# An antibody Fv against the helices and C-terminal loop of Q9VR94

A tryptophan on a helix near the N-terminus of the target, UniProt Q9VR94, meets all three heavy-chain CDRs of the starting antibody. Every structure here is computed, and every statement about binding is a prediction from a modeled interface, not a measurement.

Target: GVTEEQMWSAGKLMRDVCLPKYPKVSVEVADNIRNGDIPNSKDTNCYINCILEMMQAIKKGKFQLESTLKQMDIMLPDSYKDEYRKGINLCKDSTVGLKNAPNCDPAHALLSCLKNNIKVFVFP

Starting design: VH: QVQLQESGPGLVKPSETLSLTCTVSGFSISDYWVHWVRQAPGKGLEWLGVIYYSGSTRYNTPFTSRLTISVDTSKNQFSLKLSSVTAADTAVYYCARELWYSFDYWGQGTLVTVSS VL: EIVLTQSPDFQSVTPKEKVTITCRASQSIGSYIHWYQQKPDQSPKLLIKYASKSFSGIPSRFSGSGSGTDFTLTINSLEAEDAATYYCQQSSSRPYTFGQGTKLEIK

Predicted starting complex, target first:
Amino acid sequence: GVTEEQMWSAGKLMRDVCLPKYPKVSVEVADNIRNGDIPNSKDTNCYINCILEMMQAIKKGKFQLESTLKQMDIMLPDSYKDEYRKGINLCKDSTVGLKNAPNCDPAHALLSCLKNNIKVFVFP
Amino acid sequence: QVQLQESGPGLVKPSETLSLTCTVSGFSISDYWVHWVRQAPGKGLEWLGVIYYSGSTRYNTPFTSRLTISVDTSKNQFSLKLSSVTAADTAVYYCARELWYSFDYWGQGTLVTVSS
Amino acid sequence: EIVLTQSPDFQSVTPKEKVTITCRASQSIGSYIHWYQQKPDQSPKLLIKYASKSFSGIPSRFSGSGSGTDFTLTINSLEAEDAATYYCQQSSSRPYTFGQGTKLEIK
């Protein structure tokens, strides 16, 4: 199965694609988000949205439950999968009723929900 | 094989700058986060700081004014400089690789003694 | 900063006994606790990560449990080579911190 080193490399690629698109998001801010300090601002939310779109977890501000579960099976080591399935399902309604433009609010809501419902929360 | 190895002078005079290098093989330092951790004789482990693959750094609070961690990607090395040392800085210094929140590989450690 | 308090500081143990070491965090850290073994004159070696997941190549006699603030490392049938100092480390927030260590000696 997927190793933790492979998961790390995939995460680095996603960050390398998304971070340059949001110049107001410093590397320091991105590192804080990875450690679970998830600010609520337009720039950080849209950076998070970029990452979540690459994971196929969000599309036009709507959480893609089935796609997320499928991507998890591809991207995560086997030992992570059961906990992630549970947490992902608990967050299935986290984006309902939120408008994406211009602030990418659904991305913030989804990531915050996942962080609160997954014991070993990892993010690029 | 992933390996990290610390090097530098084993003896440093008080008030001078302690300078160490960590040389890595089996991975590129531009792809991982690398940390310095130290251990005073008979004491526990103390986290000093990290350098991210982006070049950004974080230091433990007591060291923010004295510590500099830097990287040389062409040599696959990263370094530690700790200024204005005292006897309290006598310790074994380790470099370590982080992979998803834990330290999966450590160097052998190098003892630095601060003495007149 | 998050303080990790280990118990006991020291324990003299007989081979084949079950040994339990605890680590208590000053605030909730979820499962972001990791355990290391350090033998005399050696660097630390990762044993357990995320409270309960064994690192690659670690003998099955080592296990970890807990979440939130209270964590344990268990050695189910101690071997002589397990004489070492054991450290917990949290990665929930910076600065990363270590417990003060638990030294195990063989009788």
């Amino acid at each position: 199965g997927v190793t933790e080193e492979q998961m790390w490399s995939a995460g680095k690629l996603m960050r390398d694609v998304c971070l340059p698109k949001y110049p107001k998001v410093s590397v320091e801010v991105a590192d804080n988000i990875r450690n679970g300090d998830i600010p609520n601002s337009k720039d950080t939310n849209c950076y998070i949205n970029c990452i979540l779109e690459m994971m196929q977890a969000i599309k036009k501000g709507k959480f893609q439950l089935e796609s997320t579960l499928k991507q998890m099976d591809i991207m995560l080591p086997d030992s992570y999968k059961d906990e992630y399935r549970k947490g992902i399902n608990l967050c299935k309604d986290s984006t309902v009723g939120l408008k994406n433009a211009p602030n990418c609010d659904p991305a913030h809501a989804l990531l915050s929900c996942l962080k609160n419902n997954i014991k070993v929360f990892v993010f690029p | 094989q992933v390996q990290l190895q610390e090097s530098g002078p084993g003896l440093v005079k008080p008030s001078e700058t302690l300078s160490l290098t960590c040389t890595v093989s089996g991975f590129s330092i531009s792809d991982y986060w690398v940390h310095w951790v130290r251990q005073a004789p008979g004491k526990g482990l103390e986290w000093l700081g990290v350098i991210y693959y982006s070049g950004s750094t974080r230091y433990n609070t007591p060291f923010t004014s004295r510590l500099t961690i830097s990287v040389d990607t062409s040599k696959n090395q990263f370094s530690l400089k700790l200024s204005s040392v005292t006897a309290a800085d006598t310790a074994v210094y380790y470099c370590a690789r982080e992979l998803w929140y834990s330290f999966d590989y450590w160097g052998q450690g190098t003892l630095v003694t601060v003495s007149s | 900063e998050i303080v990790l308090t280990q118990s006991p500081d020291f324990q003299s143990v007989t081979p084949k006994e079950k040994v339990t070491i605890t680590c208590r965090a000053s605030q909730s850290i979820g499962s972001y606790i990791h355990w290391y073994q350090q033998k005399p004159d050696q660097s630390p070696k990762l044993l357990i990560k995320y409270a309960s997941k064994s690192f690659s190549g670690i003998p099955s006699r080592f296990s970890g449990s807990g979440s939130g603030t209270d964590f344990t490392l268990t050695i189910n049938s101690l071997e002589a080579e397990d004489a070492a100092t054991y450290y917990c480390q949290q990665s929930s927030s910076r600065p990363y911190t270590f417990g003060q260590g638990t030294k195990l000696e063989i009788k």

Binder residues are marked HC (heavy chain) or LC (light chain), and unmarked residues belong to the target. Numbering is sequential along each chain. Each mutant is made from, and compared with, the working design, the best so far.

## The heavy chain around W8 and K12

HC S30->D with HC W100->A is predicted to bind far worse. In CDR-H3, HC W100 hydrogen-bonds to the E4 backbone and lies against E4, M7, W8, V122 and F123, whereas HC S30 in CDR-H1 only grazes K12. Losing the large ring is a plausible cause, but neither edit is isolated, and the mutant cannot be placed reliably.

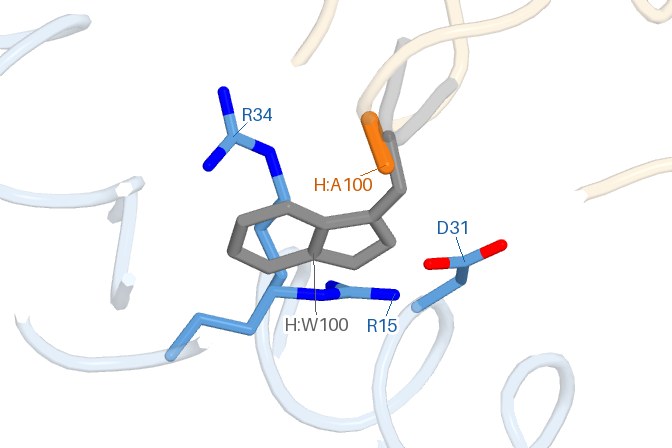
HC W100->A near R15, D31 and R34, with the old binder laid onto the new pose (old side chain gray, new orange, target blue). Only one of the repeated predictions is pictured each time, with dashes for its possible hydrogen bonds; the description keeps to bonds found in a majority of the models.

HC W33->Y with HC Y53->W is predicted to bind slightly better and becomes the working design. HC Y33 in CDR-H1 keeps the contacts with W8, D31 and R34 and adds hydrogen bonds to R15 and D31, charged partners suited to a hydroxyl. In CDR-H2, HC W53 reaches R15 as well as W8 and K12. Either edit could contribute.

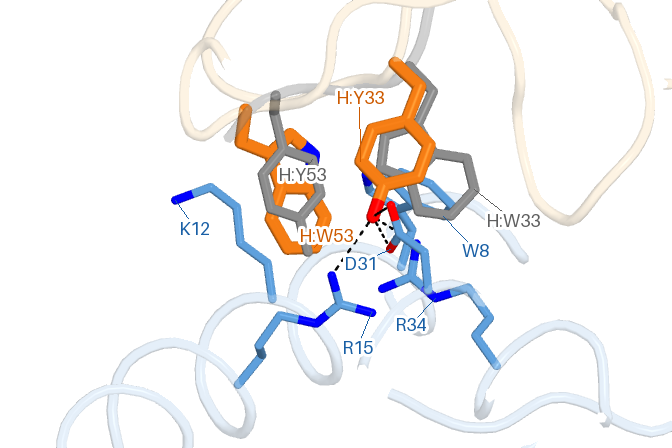
HC W33->Y and HC Y53->W with W8, K12, R15, D31 and R34.

Combining HC S30->T, HC D31->E and HC W53->Y leaves predicted binding about the same. HC T30 still skims K12, and HC E31 in CDR-H1 keeps the backbone hydrogen bond to W8. The smaller HC Y53 retains only K12, with no evident net cost.

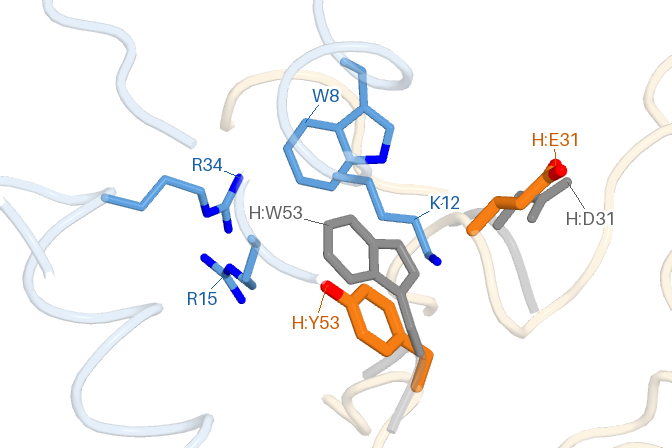
HC W53->Y and HC D31->E with W8, K12, R15 and R34.

HC S30->D, HC D31->N and HC W53->Y together also make little predicted difference. HC N31 adds a hydrogen bond to S9 and contact with K12, HC Y53 gives up W8 and R15, and HC D30 stays peripheral. Neither triple mutant is kept.

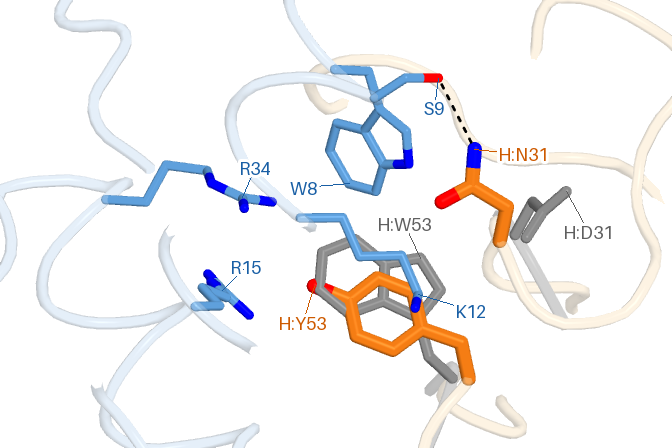
HC W53->Y and HC D31->N with W8, S9, K12 and R15.

With HC S54->E and HC L99->Y, the Fv is predicted to bind far more weakly. HC S54 in CDR-H2 rests against V27, and HC L99 in CDR-H3 fits among E4, E5 and W8. Tyrosine may crowd that space, or glutamate may be repelled by acids near V27, but the mutant's placement is too uncertain to say.

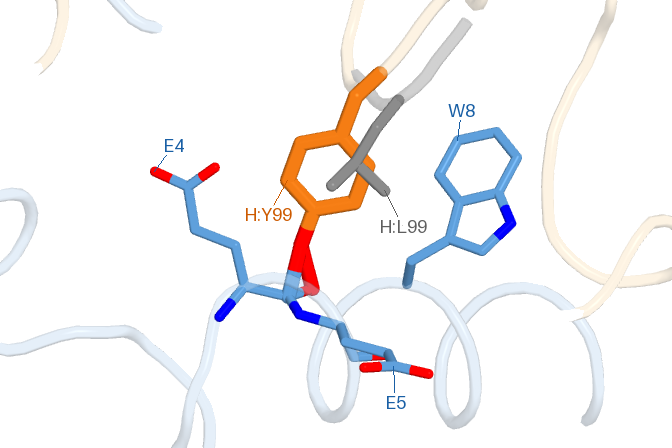
HC L99->Y with E4, E5 and W8.

## The V27 to N35 helix and the K119 edge

The mutant carrying HC Y52->W and HC W53->Y is predicted to bind more tightly and is carried forward. In CDR-H2, HC W52 keeps V27 but loses D31, while HC Y53 keeps only K12. LC K53 gains contact with Y80, but the contacts do not clearly explain the improvement.

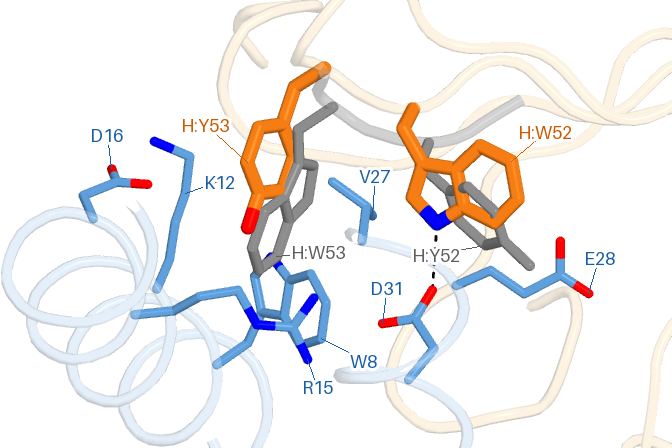
HC Y52->W and HC W53->Y with W8, K12, R15, V27 and D31.

HC W52->Y alone is predicted to bind worse. Both rings touch V27, but among other shifts, HC E98 loses its salt bridge to R34 and HC Y101 leaves V122. Tryptophan's advantage in this setting may therefore be indirect.

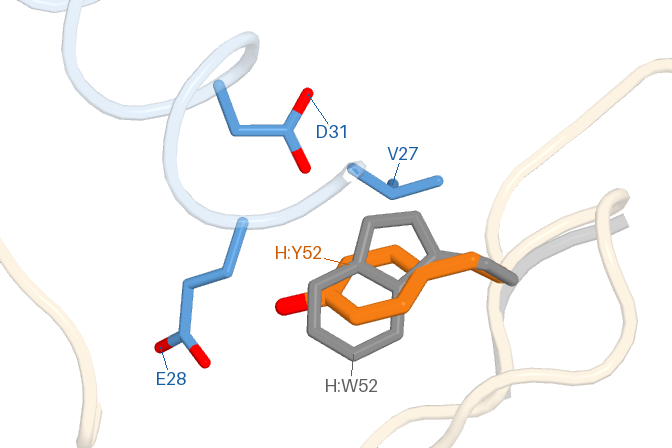
HC W52->Y with V27, E28 and D31.

Pairing HC W52->Y with LC R94->W gives a mutant predicted to bind far better, and it becomes the working design. In CDR-L3, LC R94 forms a salt bridge with D31 but sits near the positive R34, whereas LC W94 lies against N35. HC Y52 shifts from V27 to K12, and HC R58 gains hydrogen bonds to N32 and the E28 backbone. Since the HC edit alone is unfavorable, the gain probably comes from LC W94, which replaces a repelled charge with a broad ring.

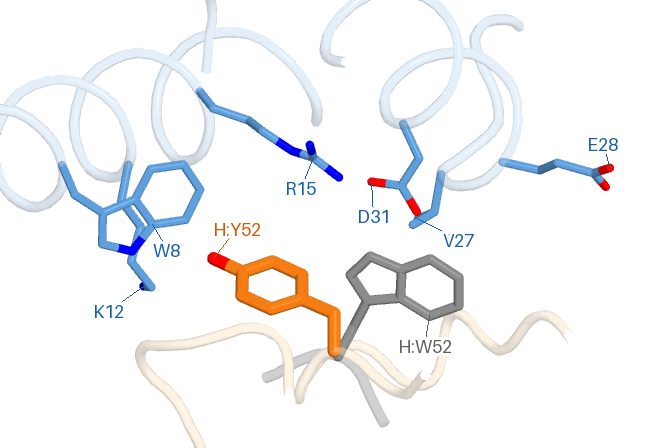
HC W52->Y with W8, K12, R15, V27, E28 and D31.

HC S56->R is predicted to bind much more weakly. This CDR-H2 position keeps V27 but trades a hydrogen bond to D31 for a salt bridge with E28. The salt bridge from HC D31 to K12 and the hydrogen bond from HC Y33 to R15 also disappear, suggesting that the long side chain unsettles the surrounding interface.

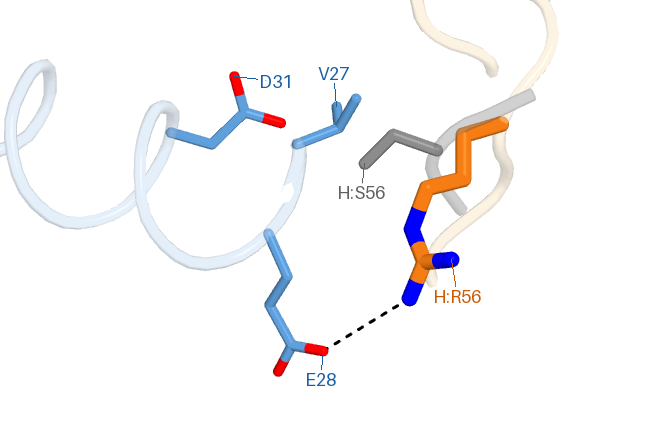
HC S56->R with V27, E28 and D31.

After LC S52->Q, predicted binding is essentially unchanged, and the edit is dropped. The CDR-L2 serine hydrogen-bonds to K119, which glutamine only brushes, so that bond appears dispensable.

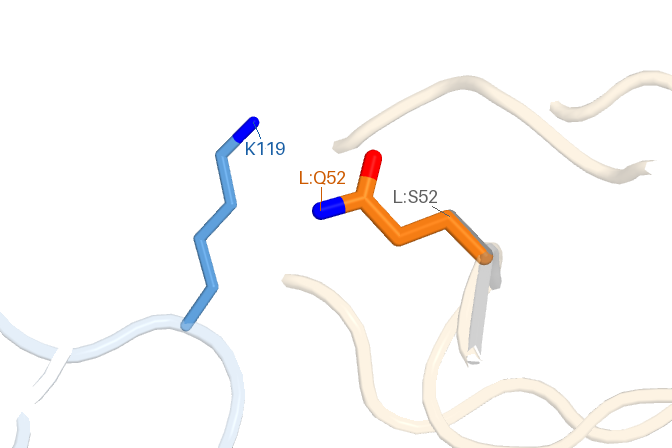
LC S52->Q with K119.

LC S93->Y with LC W94->R is predicted to bind far worse. Neither LC S93 nor LC Y93 in CDR-L3 holds a steady contact. LC R94 regains the D31 salt bridge at the expense of N35, while HC Y33 loses R34. This fits a preference for LC W94, although the edits are not separated.

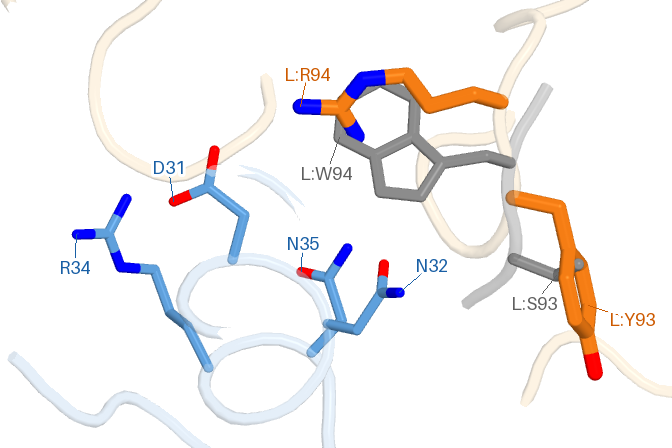
LC W94->R and LC S93->Y with D31, N32, R34 and N35.

## The V120 loop and the surfaces beside it

Together, HC V50->Y and LC Y50->H yield an Fv predicted to bind slightly more tightly, and both are kept. In CDR-H2, HC Y50 hydrogen-bonds to D31, where the shorter valine makes no lasting contact. LC H50 in CDR-L2 preserves contact with V120, which HC Y101 and LC Y32 now also reach. Each edit's share is unknown.

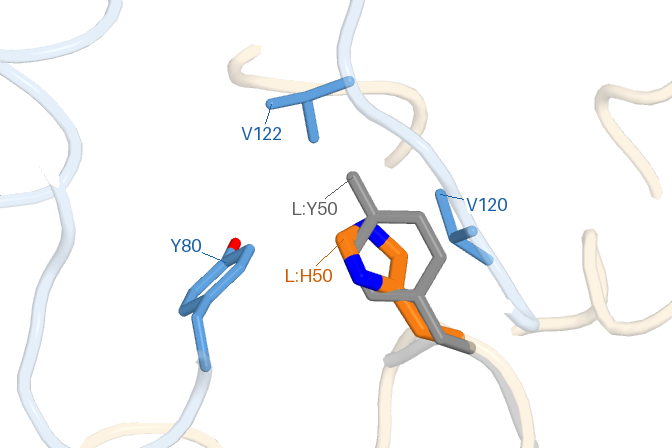
LC Y50->H with Y80, V120 and V122.

The LC W94->D mutant is predicted to bind far more weakly. Aspartate scarcely reaches N35, HC Y50 loses its hydrogen bond to D31, and HC R58 loses its salt bridge to E28. A small acid probably cannot replace the ring's surface and may be repelled by D31.

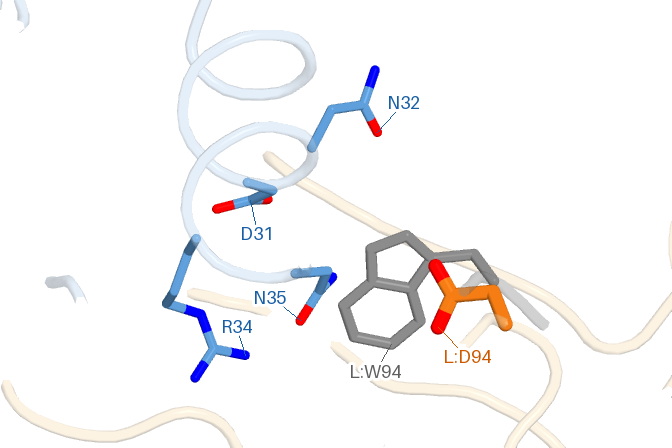
LC W94->D with D31, N32, R34 and N35.

LC F55->Q is predicted to bind about as well as the working design. This CDR-L2 position goes from no steady contact to a glancing one with E4, consistent with a place on the rim.

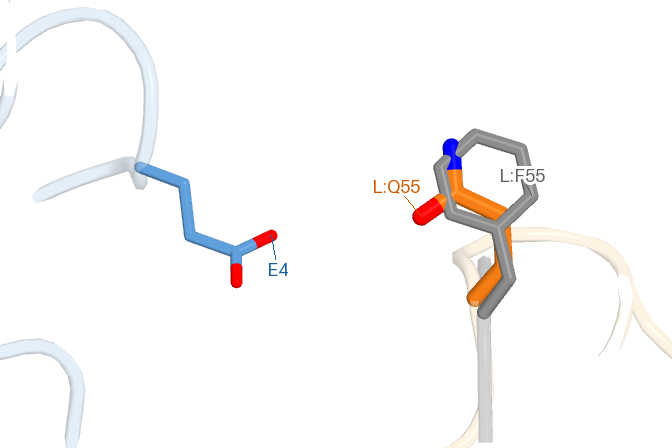
LC F55->Q with E4.

LC Y32->N with LC F55->Q likewise leaves predicted binding level, and neither mutant is adopted. In CDR-L1, LC N32 gives up tyrosine's hydrogen bond to K115 and contact with V120, and LC Q55 stays off the target. New contacts from LC K49 to E4 and LC K53 to V120 may compensate.

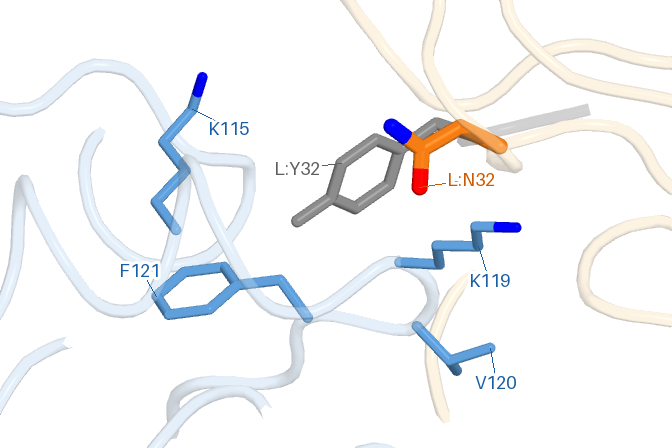
LC Y32->N with K115, K119, V120 and F121.

With HC Y50->V, LC H50->Y and LC S93->R, the Fv is predicted to bind worse. HC V50 loses the hydrogen bond to D31, LC Y50 touches V122 as well as V120, and LC R93 finds no steady partner. Undoing the earlier pair may explain part of the decline, but the arginine could also matter.

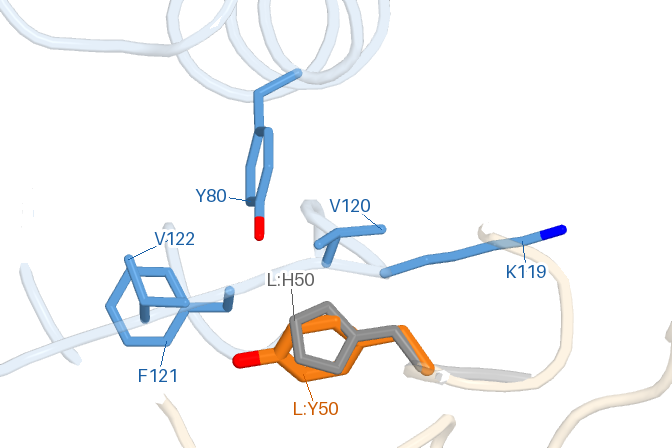
LC H50->Y with Y80, K119, V120, F121 and V122.

The combination of HC Y50->V, LC H50->Y and LC W94->Y is predicted to bind far worse. HC V50 again loses D31, and LC Y50 keeps V120. LC Y94 only skims D31, N32, R34 and N35 instead of resting on N35. The steeper decline than in the preceding mutant suggests that tyrosine cannot stand in for the larger tryptophan.

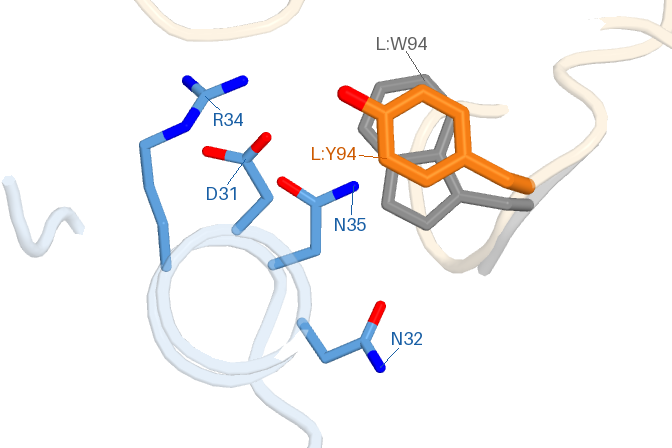
LC W94->Y with D31, N32, R34 and N35.

## The whole interface

The best design carries HC W33->Y, HC V50->Y, LC Y50->H and LC R94->W, and is predicted to bind far better than the starting Fv.

Final design: VH: QVQLQESGPGLVKPSETLSLTCTVSGFSISDYYVHWVRQAPGKGLEWLGYIYYSGSTRYNTPFTSRLTISVDTSKNQFSLKLSSVTAADTAVYYCARELWYSFDYWGQGTLVTVSS VL: EIVLTQSPDFQSVTPKEKVTITCRASQSIGSYIHWYQQKPDQSPKLLIKHASKSFSGIPSRFSGSGSGTDFTLTINSLEAEDAATYYCQQSSSWPYTFGQGTKLEIK

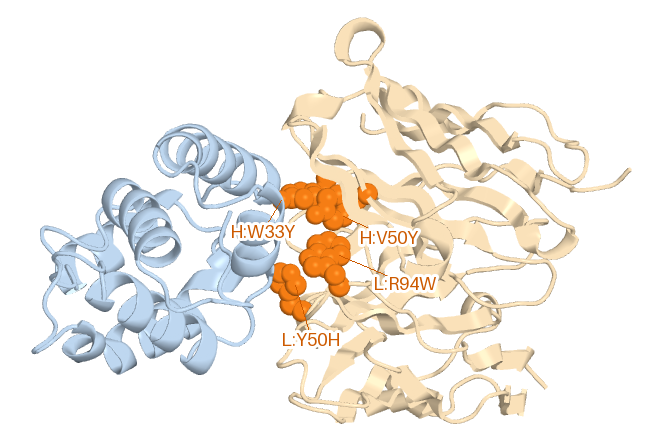
The final complex, with the target pale blue, the binder pale orange and side chains that differ from the start as orange spheres.

The predictions favor tryptophan at LC 94 against N35 most clearly, over arginine, aspartate or tyrosine. They also support keeping the hydrophobic HC L99 and HC W100 beside W8, although that evidence comes from paired edits with uncertain structures. Around target D31, they favor neutral hydroxyl groups: a small serine at HC 56 and, more tentatively, tyrosines at HC 33 and HC 50. HC 30, HC 31, LC 32, LC 52 and LC 55 appear tolerant of the edits tried.

The edits to avoid are those that shrink the tryptophans at HC 100 and LC 94 or add bulk at HC 56 and possibly HC 99. On this target, a new salt bridge that displaces existing contacts is predicted to be a poor trade.